A nanobody against a bacterial GYD family protein

The target, a GYD family protein from bacteria: MSEFVMLTRLSANAVHLPMALEELEKKIMAQIRSECPRVEWLHSYAILGPYDYMDIFRAPDDADAFKVATIIRSYGYAHTEIWGAKEWQAFKALIRDLSREQ

The starting nanobody (VHH): EVQVVESGGGLVQPGGSLRLSCAASGFSFSSGYVVMGWYRQAPGNQHERVAIIFANGDTTYPDSVKGRFTISRDNAKNTGYLQMNSLKSEDTAVYYCATLDRDSRGNIYEYWGQGTQVTVSS

Predicted starting complex, target first:
């Protein structure tokens, strides 16, 4: 299982085209559950900075992450980026293995 | 340069129907990322969302118009529509078309039309 960080920015003018964010989220999440059933949602945050939301999820394959991004982008209401991520202790374990390889 | 222009407003009796059009120029609905909405404003009120059609064609409506109004678009004609049925006096307002377009860098641009008057009165 690989971990991914998803950053989402809504339109800067979303206040001018208001809609029920809860209704949009329901539509998006229903489609993701149907088409990407192996995705596990770990954490979700509202964040400060150039993005509005951060979500952390796991999936067995980066193909799942591409599908998640494509589904969200298909609505056209938000910009999203997905980054591959590795928890810090897991990352240290990975590089420790490299150090053992002479 | 970039414009959205509404048409199709007018006077109609309660229970009647109207079809509004929103013609876009300077950008293309076929880009794959255009979101369109219809909003309305009665005197003394703020803009109220009436309908949104997302880039993928999915739609959403508030309860006040659900079942009576239908948003659609024709990407080949670069035109969106609002079919309004079973009109009530409460639907009297100026109706605005608004669009979101996205460039390749993810910047989102909002365009509004000038509005078209809809009056529901006997």
């Amino acid at each position: 299982m690989s971990e991914f960080v998803m950053l989402t920015r809504l339109s800067a003018n979303a206040v001018h085209l208001p809609m029920a964010l809860e209704e949009l989220e329901k539509k998006i999440m229903a489609q993701i559950r149907s088409e990407c059933p192996r995705v596990e949602w770990l954490h979700s945050y509202a964040i400060l900075g150039p993005y509005d939301y951060m979500d952390i999820f796991r999936a067995p394959d980066d193909a799942d992450a591409f599908k998640v991004a494509t589904i969200i982008r298909s609505y056209g209401y938000a910009h999203t980026e997905i980054w591959g991520a590795k928890e810090w202790q897991a990352f240290k374990a990975l590089i420790r293995d490299l150090s053992r390889e002479q | 340069e970039v414009q959205v222009v509404e048409s199709g407003g007018g006077l109609v009796q309660p229970g009647g129907s109207l079809r509004l059009s929103c013609a876009a120029s300077g950008f293309s609905f076929s880009s794959g990322y255009v979101v369109m909405g219809w909003y309305r404003q009665a005197p003394g009120n703020q803009h109220e969302r009436v309908a949104i059609i997302f880039a993928n064609g999915d739609t959403t409506y508030p309860d006040s118009v659900k079942g009576r109004f239908t948003i659609s678009r024709d990407n080949a004609k670069n035109t969106g529509y609002l079919q309004m049925n079973s009109l009530k006096s409460e639907d009297t307002a100026v109706y605005y078309c608004a669009t979101l377009d996205r460039d390749s860098r993810g910047n989102i641009y909002e365009y509004w039309g000038q509005g078209t008057q809809v009056t529901v009165s006997s």

All structures and binding outcomes here are computed predictions, not laboratory measurements. Residues are numbered sequentially along each chain, without an antibody scheme.

The site combines helical target residues, including Glu23, Leu24, Lys27, Ser74 and Tyr75, with nearby loops and strands. In the starting nanobody's CDR2, Phe54 rests on target Leu24 and Tyr75, while Ala55 and Asn56 form backbone hydrogen bonds with target Tyr75 and Ser74. Binder Asp58 makes a salt bridge with target Lys27, and binder Thr60 a hydrogen bond with target Glu23. CDR1 meets target Arg73 and Gly76, CDR3 reaches target Ser11, His16, Tyr77 and Ala78, and framework residues Tyr39 and Trp112 cover target Leu17. Each variant is made from the best design so far and compared with it.

T60S/L100D is predicted to be strongly deleterious. Binder Thr60 bonds to target Glu23 and binder Leu100 lies against target Tyr77, but the variant has no reliable placement. Serine keeps a hydroxyl, whereas aspartate puts a charge beside an aromatic ring, so L100D is the likelier cause, although the pair is not separated.

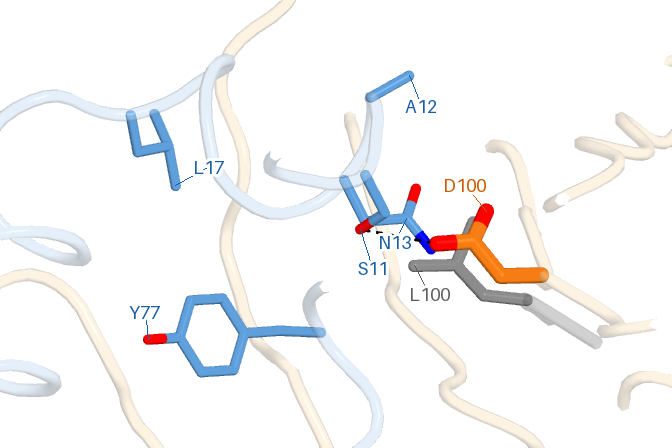
L100D near target Leu17 and Tyr77, with the old side chain in gray, the new one in orange and target residues in blue. Dashes in these pictures mark polar contacts in a single prediction; the description keeps to bonds found in a majority of the models.

With E110R, predicted binding is reduced. The binder's glutamate hydrogen-bonds to target His16, and with arginine the docking becomes uncertain. A longer, positive hydrogen-bond donor is probably a poor substitute for an acceptor here.

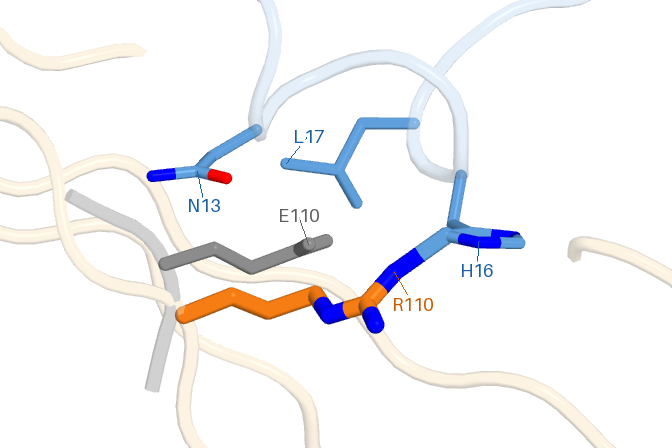
E110R beside target Asn13, His16 and Leu17.

V35A/S104E is predicted to be neutral and is not retained. Binder Val35 touches target Gly76, whereas the smaller alanine touches target Tyr77. Binder Ile52 also gains contact with that tyrosine, and binder Glu110 a hydrogen bond to target Asn13. CDR3 position 104 has no steady partner in either form. The rearranged contacts may roughly offset what the valine supplies.

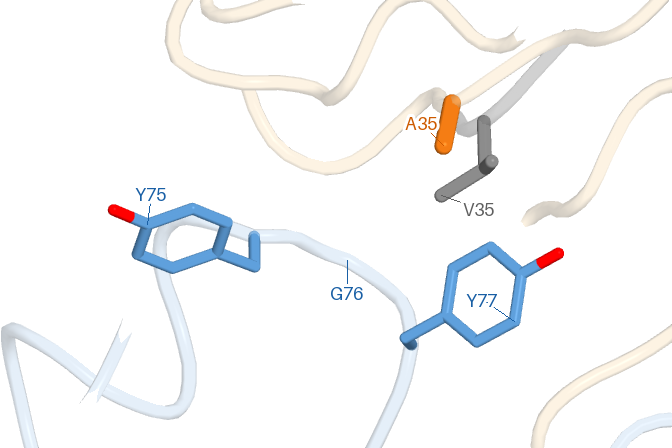
V35A with target Tyr75, Gly76 and Tyr77.

The calculation strongly disfavors F54L/D58L. The binder gives up both the ring against target Leu24 and Tyr75 and the charge paired with target Lys27, and no dependable complex emerges. Leucine offers neither a flat aromatic face nor a salt bridge, and either loss could matter.

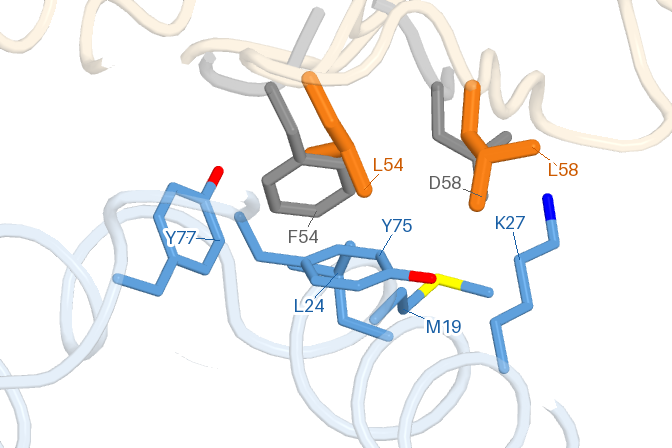
F54L/D58L among target Leu24, Lys27, Tyr75 and Tyr77.

V35L/E110H is predicted to be severely damaging. Its binding mode is unresolved, leaving only the old contacts as a guide. Leucine may be too large where binder Val35 meets target Gly76, and histidine may not reproduce the bond from binder Glu110 to target His16.

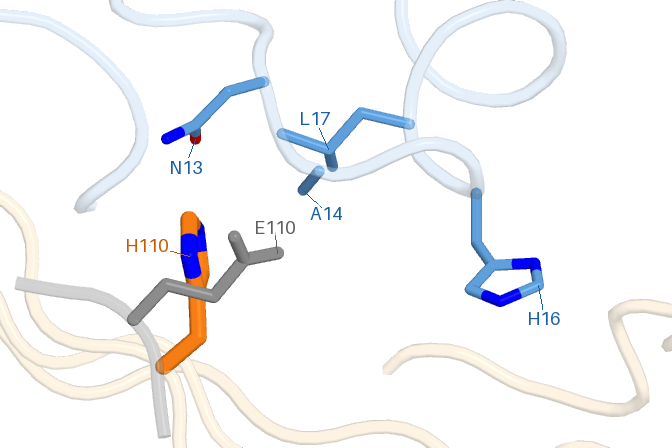
E110H near target Asn13, Ala14, His16 and Leu17.

F54W/T60H is disfavored by the calculation. Both replacements enlarge binder side chains, one lying on target Leu24 and Tyr75 and the other bonded to target Glu23. Crowding is plausible, but the variant cannot be positioned well enough to tell.

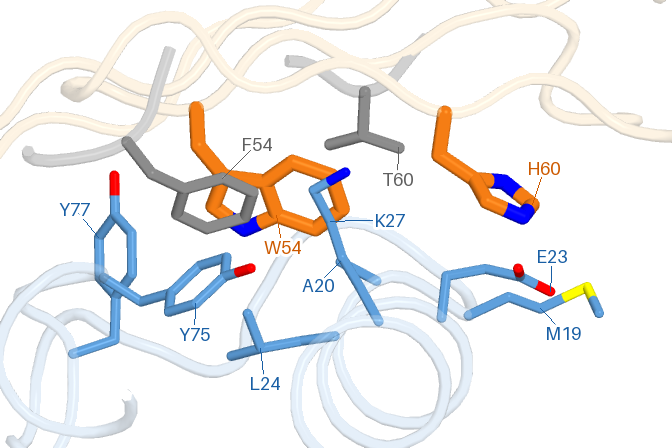
F54W/T60H with target Glu23, Leu24, Lys27 and Tyr75.

F54M alone reduces predicted binding. Methionine keeps a hydrophobic group where the binder faces target Leu24 and Tyr75, yet the complex becomes uncertain. This suggests that the rigid, flat shape of phenylalanine matters as well as its nonpolar character.

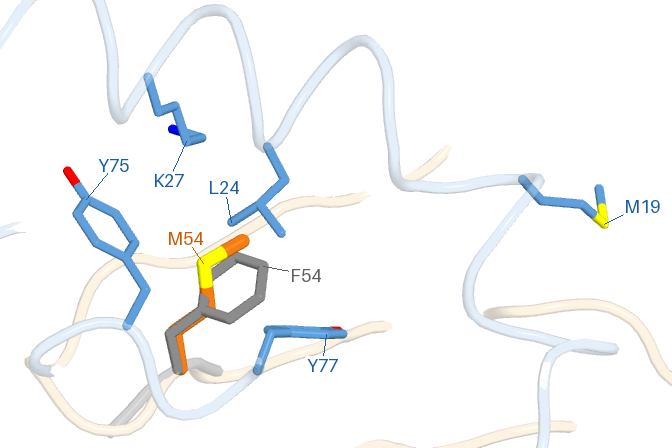
F54M facing target Met19, Leu24, Tyr75 and Tyr77.

N107D is predicted to be beneficial and replaces the starting sequence as the best design so far. Binder Asn107 has no steady partner, whereas aspartate forms a salt bridge with target Arg9, adding a complementary charge with almost no change in size. Next door, binder Ile108 gains a backbone hydrogen bond with target Ala12, and binder Tyr109 settles on the same alanine, as though the ion pair anchors this stretch of CDR3. Binder Asp58 also gains a hydrogen bond to target Tyr75.

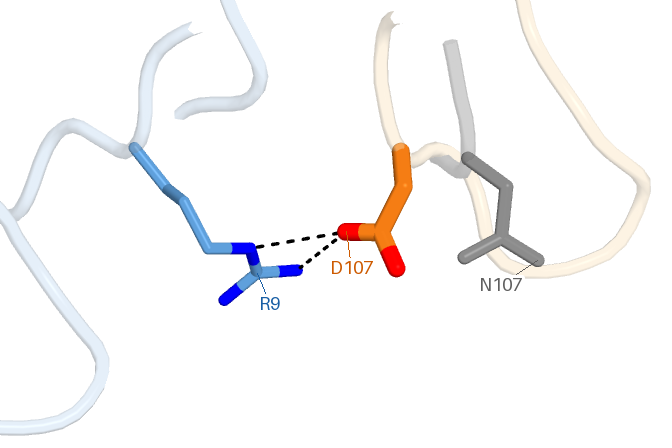
N107D with target Arg9.

G106Q/Y109H is predicted to be deleterious. Binder Gln106 meets target His79 more fully than glycine does, but binder His109 loses the tyrosine's contact with target Ala12. Backbone hydrogen bonds from binder Ile108 to target Ala12 and from binder Glu110 to target Asn13 disappear, although Glu110 now leans on that asparagine. Binder Arg49 also leaves target Ala20. The new packing apparently fails to repay the loosening of CDR3.

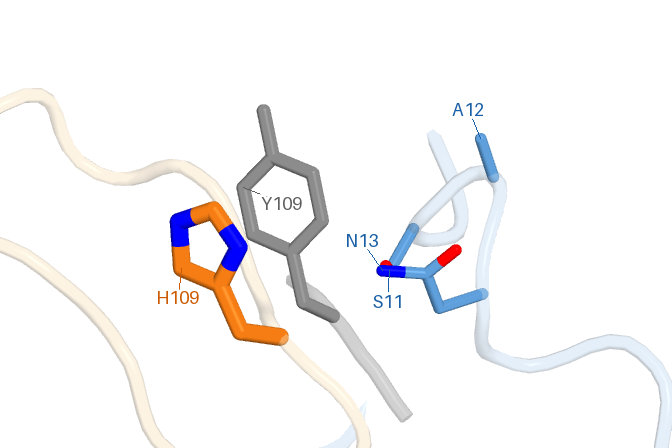
Y109H beside target Ser11, Ala12 and Asn13.

With M36I/D58W, predicted binding is improved, and both replacements are carried forward alongside N107D. Binder Trp58 gives up the aspartate's salt bridge and hydrogen bond but spreads across target Glu23, Leu24, Lys27 and Tyr75. Glutamate and lysine have nonpolar stems, which a broad indole ring can cover. Elsewhere, the backbone of binder Gly106 gains a hydrogen bond to target His79, and binder Thr60 loses its packing against target Glu23. Binder position 36 makes no steady target contact before or after, so tryptophan is the likelier contributor, though no variant isolates it.

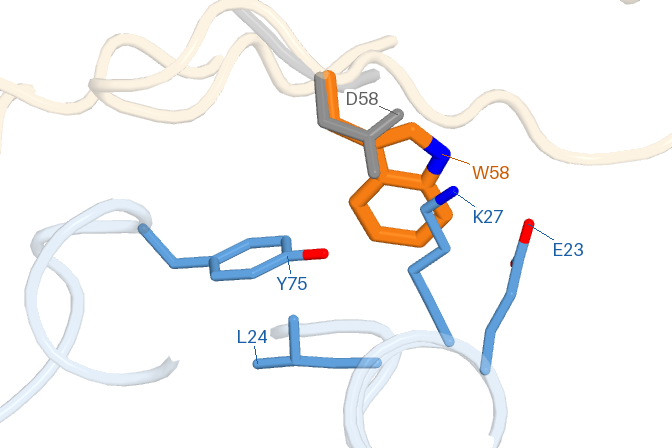
D58W with target Glu23, Leu24, Lys27 and Tyr75.

F54G is predicted to be highly damaging. In the best design so far, binder Phe54 sits among target Leu24, Tyr75 and Tyr77. Glycine removes the side chain, probably leaving a gap and a more flexible CDR2, and no convincing bound arrangement remains.

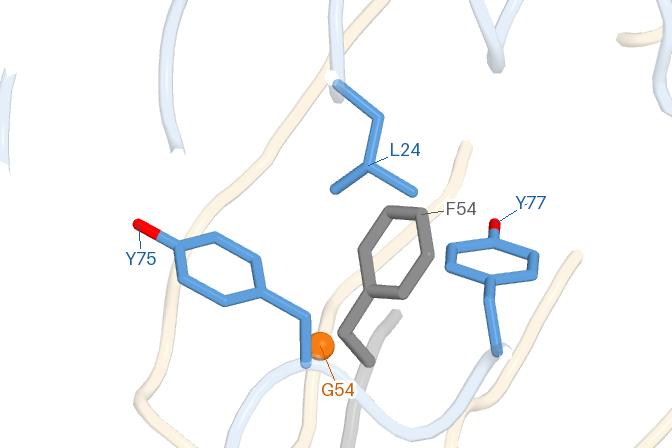
F54G among target Leu24, Tyr75 and Tyr77.

Predicted binding is greatly reduced by N56L. Binder Asn56 lies against target Ser74 and Tyr75 and supplements its backbone pairing with Ser74 by further hydrogen bonding. Leucine is similar in size but lacks the polar amide, which may explain why the variant finds no secure placement.

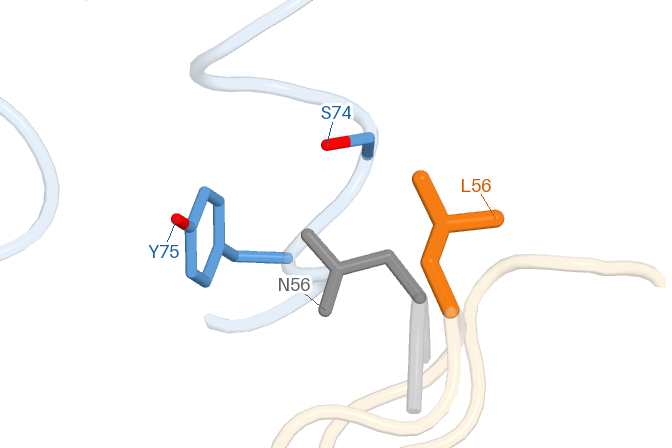
N56L, laid onto the earlier design's pose, beside target Ser74 and Tyr75.

N56Y/A98I is strongly disfavored by the calculation. A bulky ring replaces the binder's compact amide at target Ser74, while isoleucine enlarges binder Ala98, which only grazes target Leu17. The resulting complex is unreliable. Losing the asparagine could suffice, as N56L suggests, but A98I may contribute.

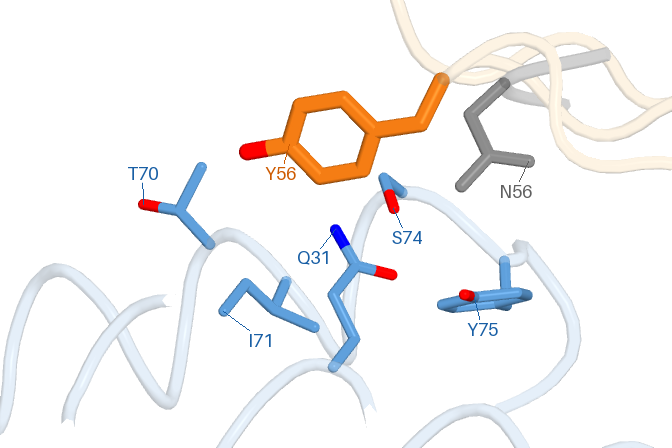
N56Y near target Gln31, Ile71, Ser74 and Tyr75.

F54I is predicted to be markedly deleterious. Isoleucine branches close to the backbone and probably cannot reach across target Leu24, Tyr75 and Tyr77 as the phenyl ring does. Its own contacts cannot be assigned with confidence.

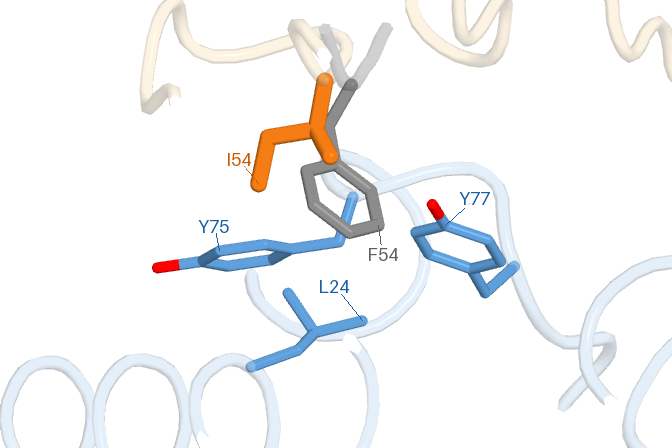
F54I facing target Leu24, Tyr75 and Tyr77.

R105L leaves predicted binding essentially unchanged and is not kept. Both side chains merely brush target His79, which may be why removing the charge matters little. A new backbone hydrogen bond from binder Ile108 to target Ser11 brings no evident advantage.

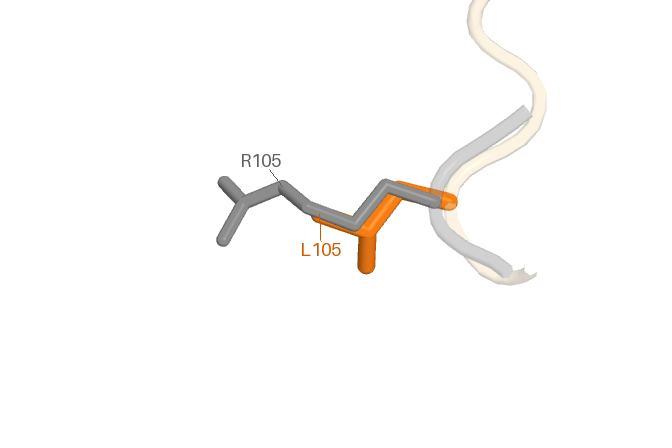
R105L, with no target residue close enough to be drawn.

W58L/E110S is predicted to be very damaging. Leucine offers less surface than binder Trp58 to the patch around target Leu24 and Tyr75. Serine shortens binder Glu110, which in this design touches target Leu17 and has a backbone hydrogen bond with target Asn13. With no trustworthy structure for the variant, the effect cannot be divided between them.

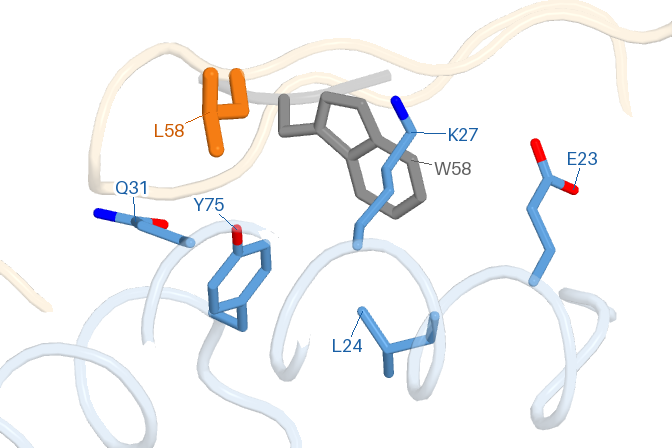
W58L among target Glu23, Leu24, Lys27 and Tyr75.

The best design overall carries M36I/D58W/N107D. Its predicted binding is greatly improved over the start, and its interface is modelled with moderate confidence.

Its sequence is: EVQVVESGGGLVQPGGSLRLSCAASGFSFSSGYVVIGWYRQAPGNQHERVAIIFANGWTTYPDSVKGRFTISRDNAKNTGYLQMNSLKSEDTAVYYCATLDRDSRGDIYEYWGQGTQVTVSS

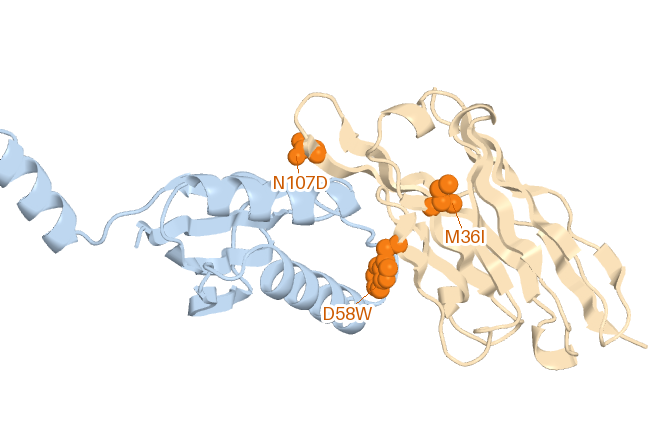
The whole final complex, with the target in pale blue, the binder in pale orange and the side chains that differ from the start as orange spheres.

The predictions favor a binder that covers the target's Leu24 and Tyr75 patch with aromatic side chains: phenylalanine at binder position 54 and, on the evidence of a paired replacement, tryptophan at 58. Beside them they favor the small polar amide of binder Asn56 against target Ser74. In CDR3 they favor aspartate at 107 opposite target Arg9, with Ile108, Tyr109 and Glu110 following the target loop from Ser11 to Asn13. Binder Leu100, Tyr39 and Trp112 supply hydrophobic cover around target Leu17, although the two framework residues are untested.

Binder positions 104 and 105 appear tolerant, as does alanine at 35. The clearest things to avoid are methionine, isoleucine or glycine at binder position 54, leucine at 56 and arginine at 110. Paired replacements also caution against a charge at 100, leucine at 58 and histidine at 109. Hydrophobicity alone is not enough in these calculations, which favor broad rings on the nonpolar patch and well-matched polar partners around it.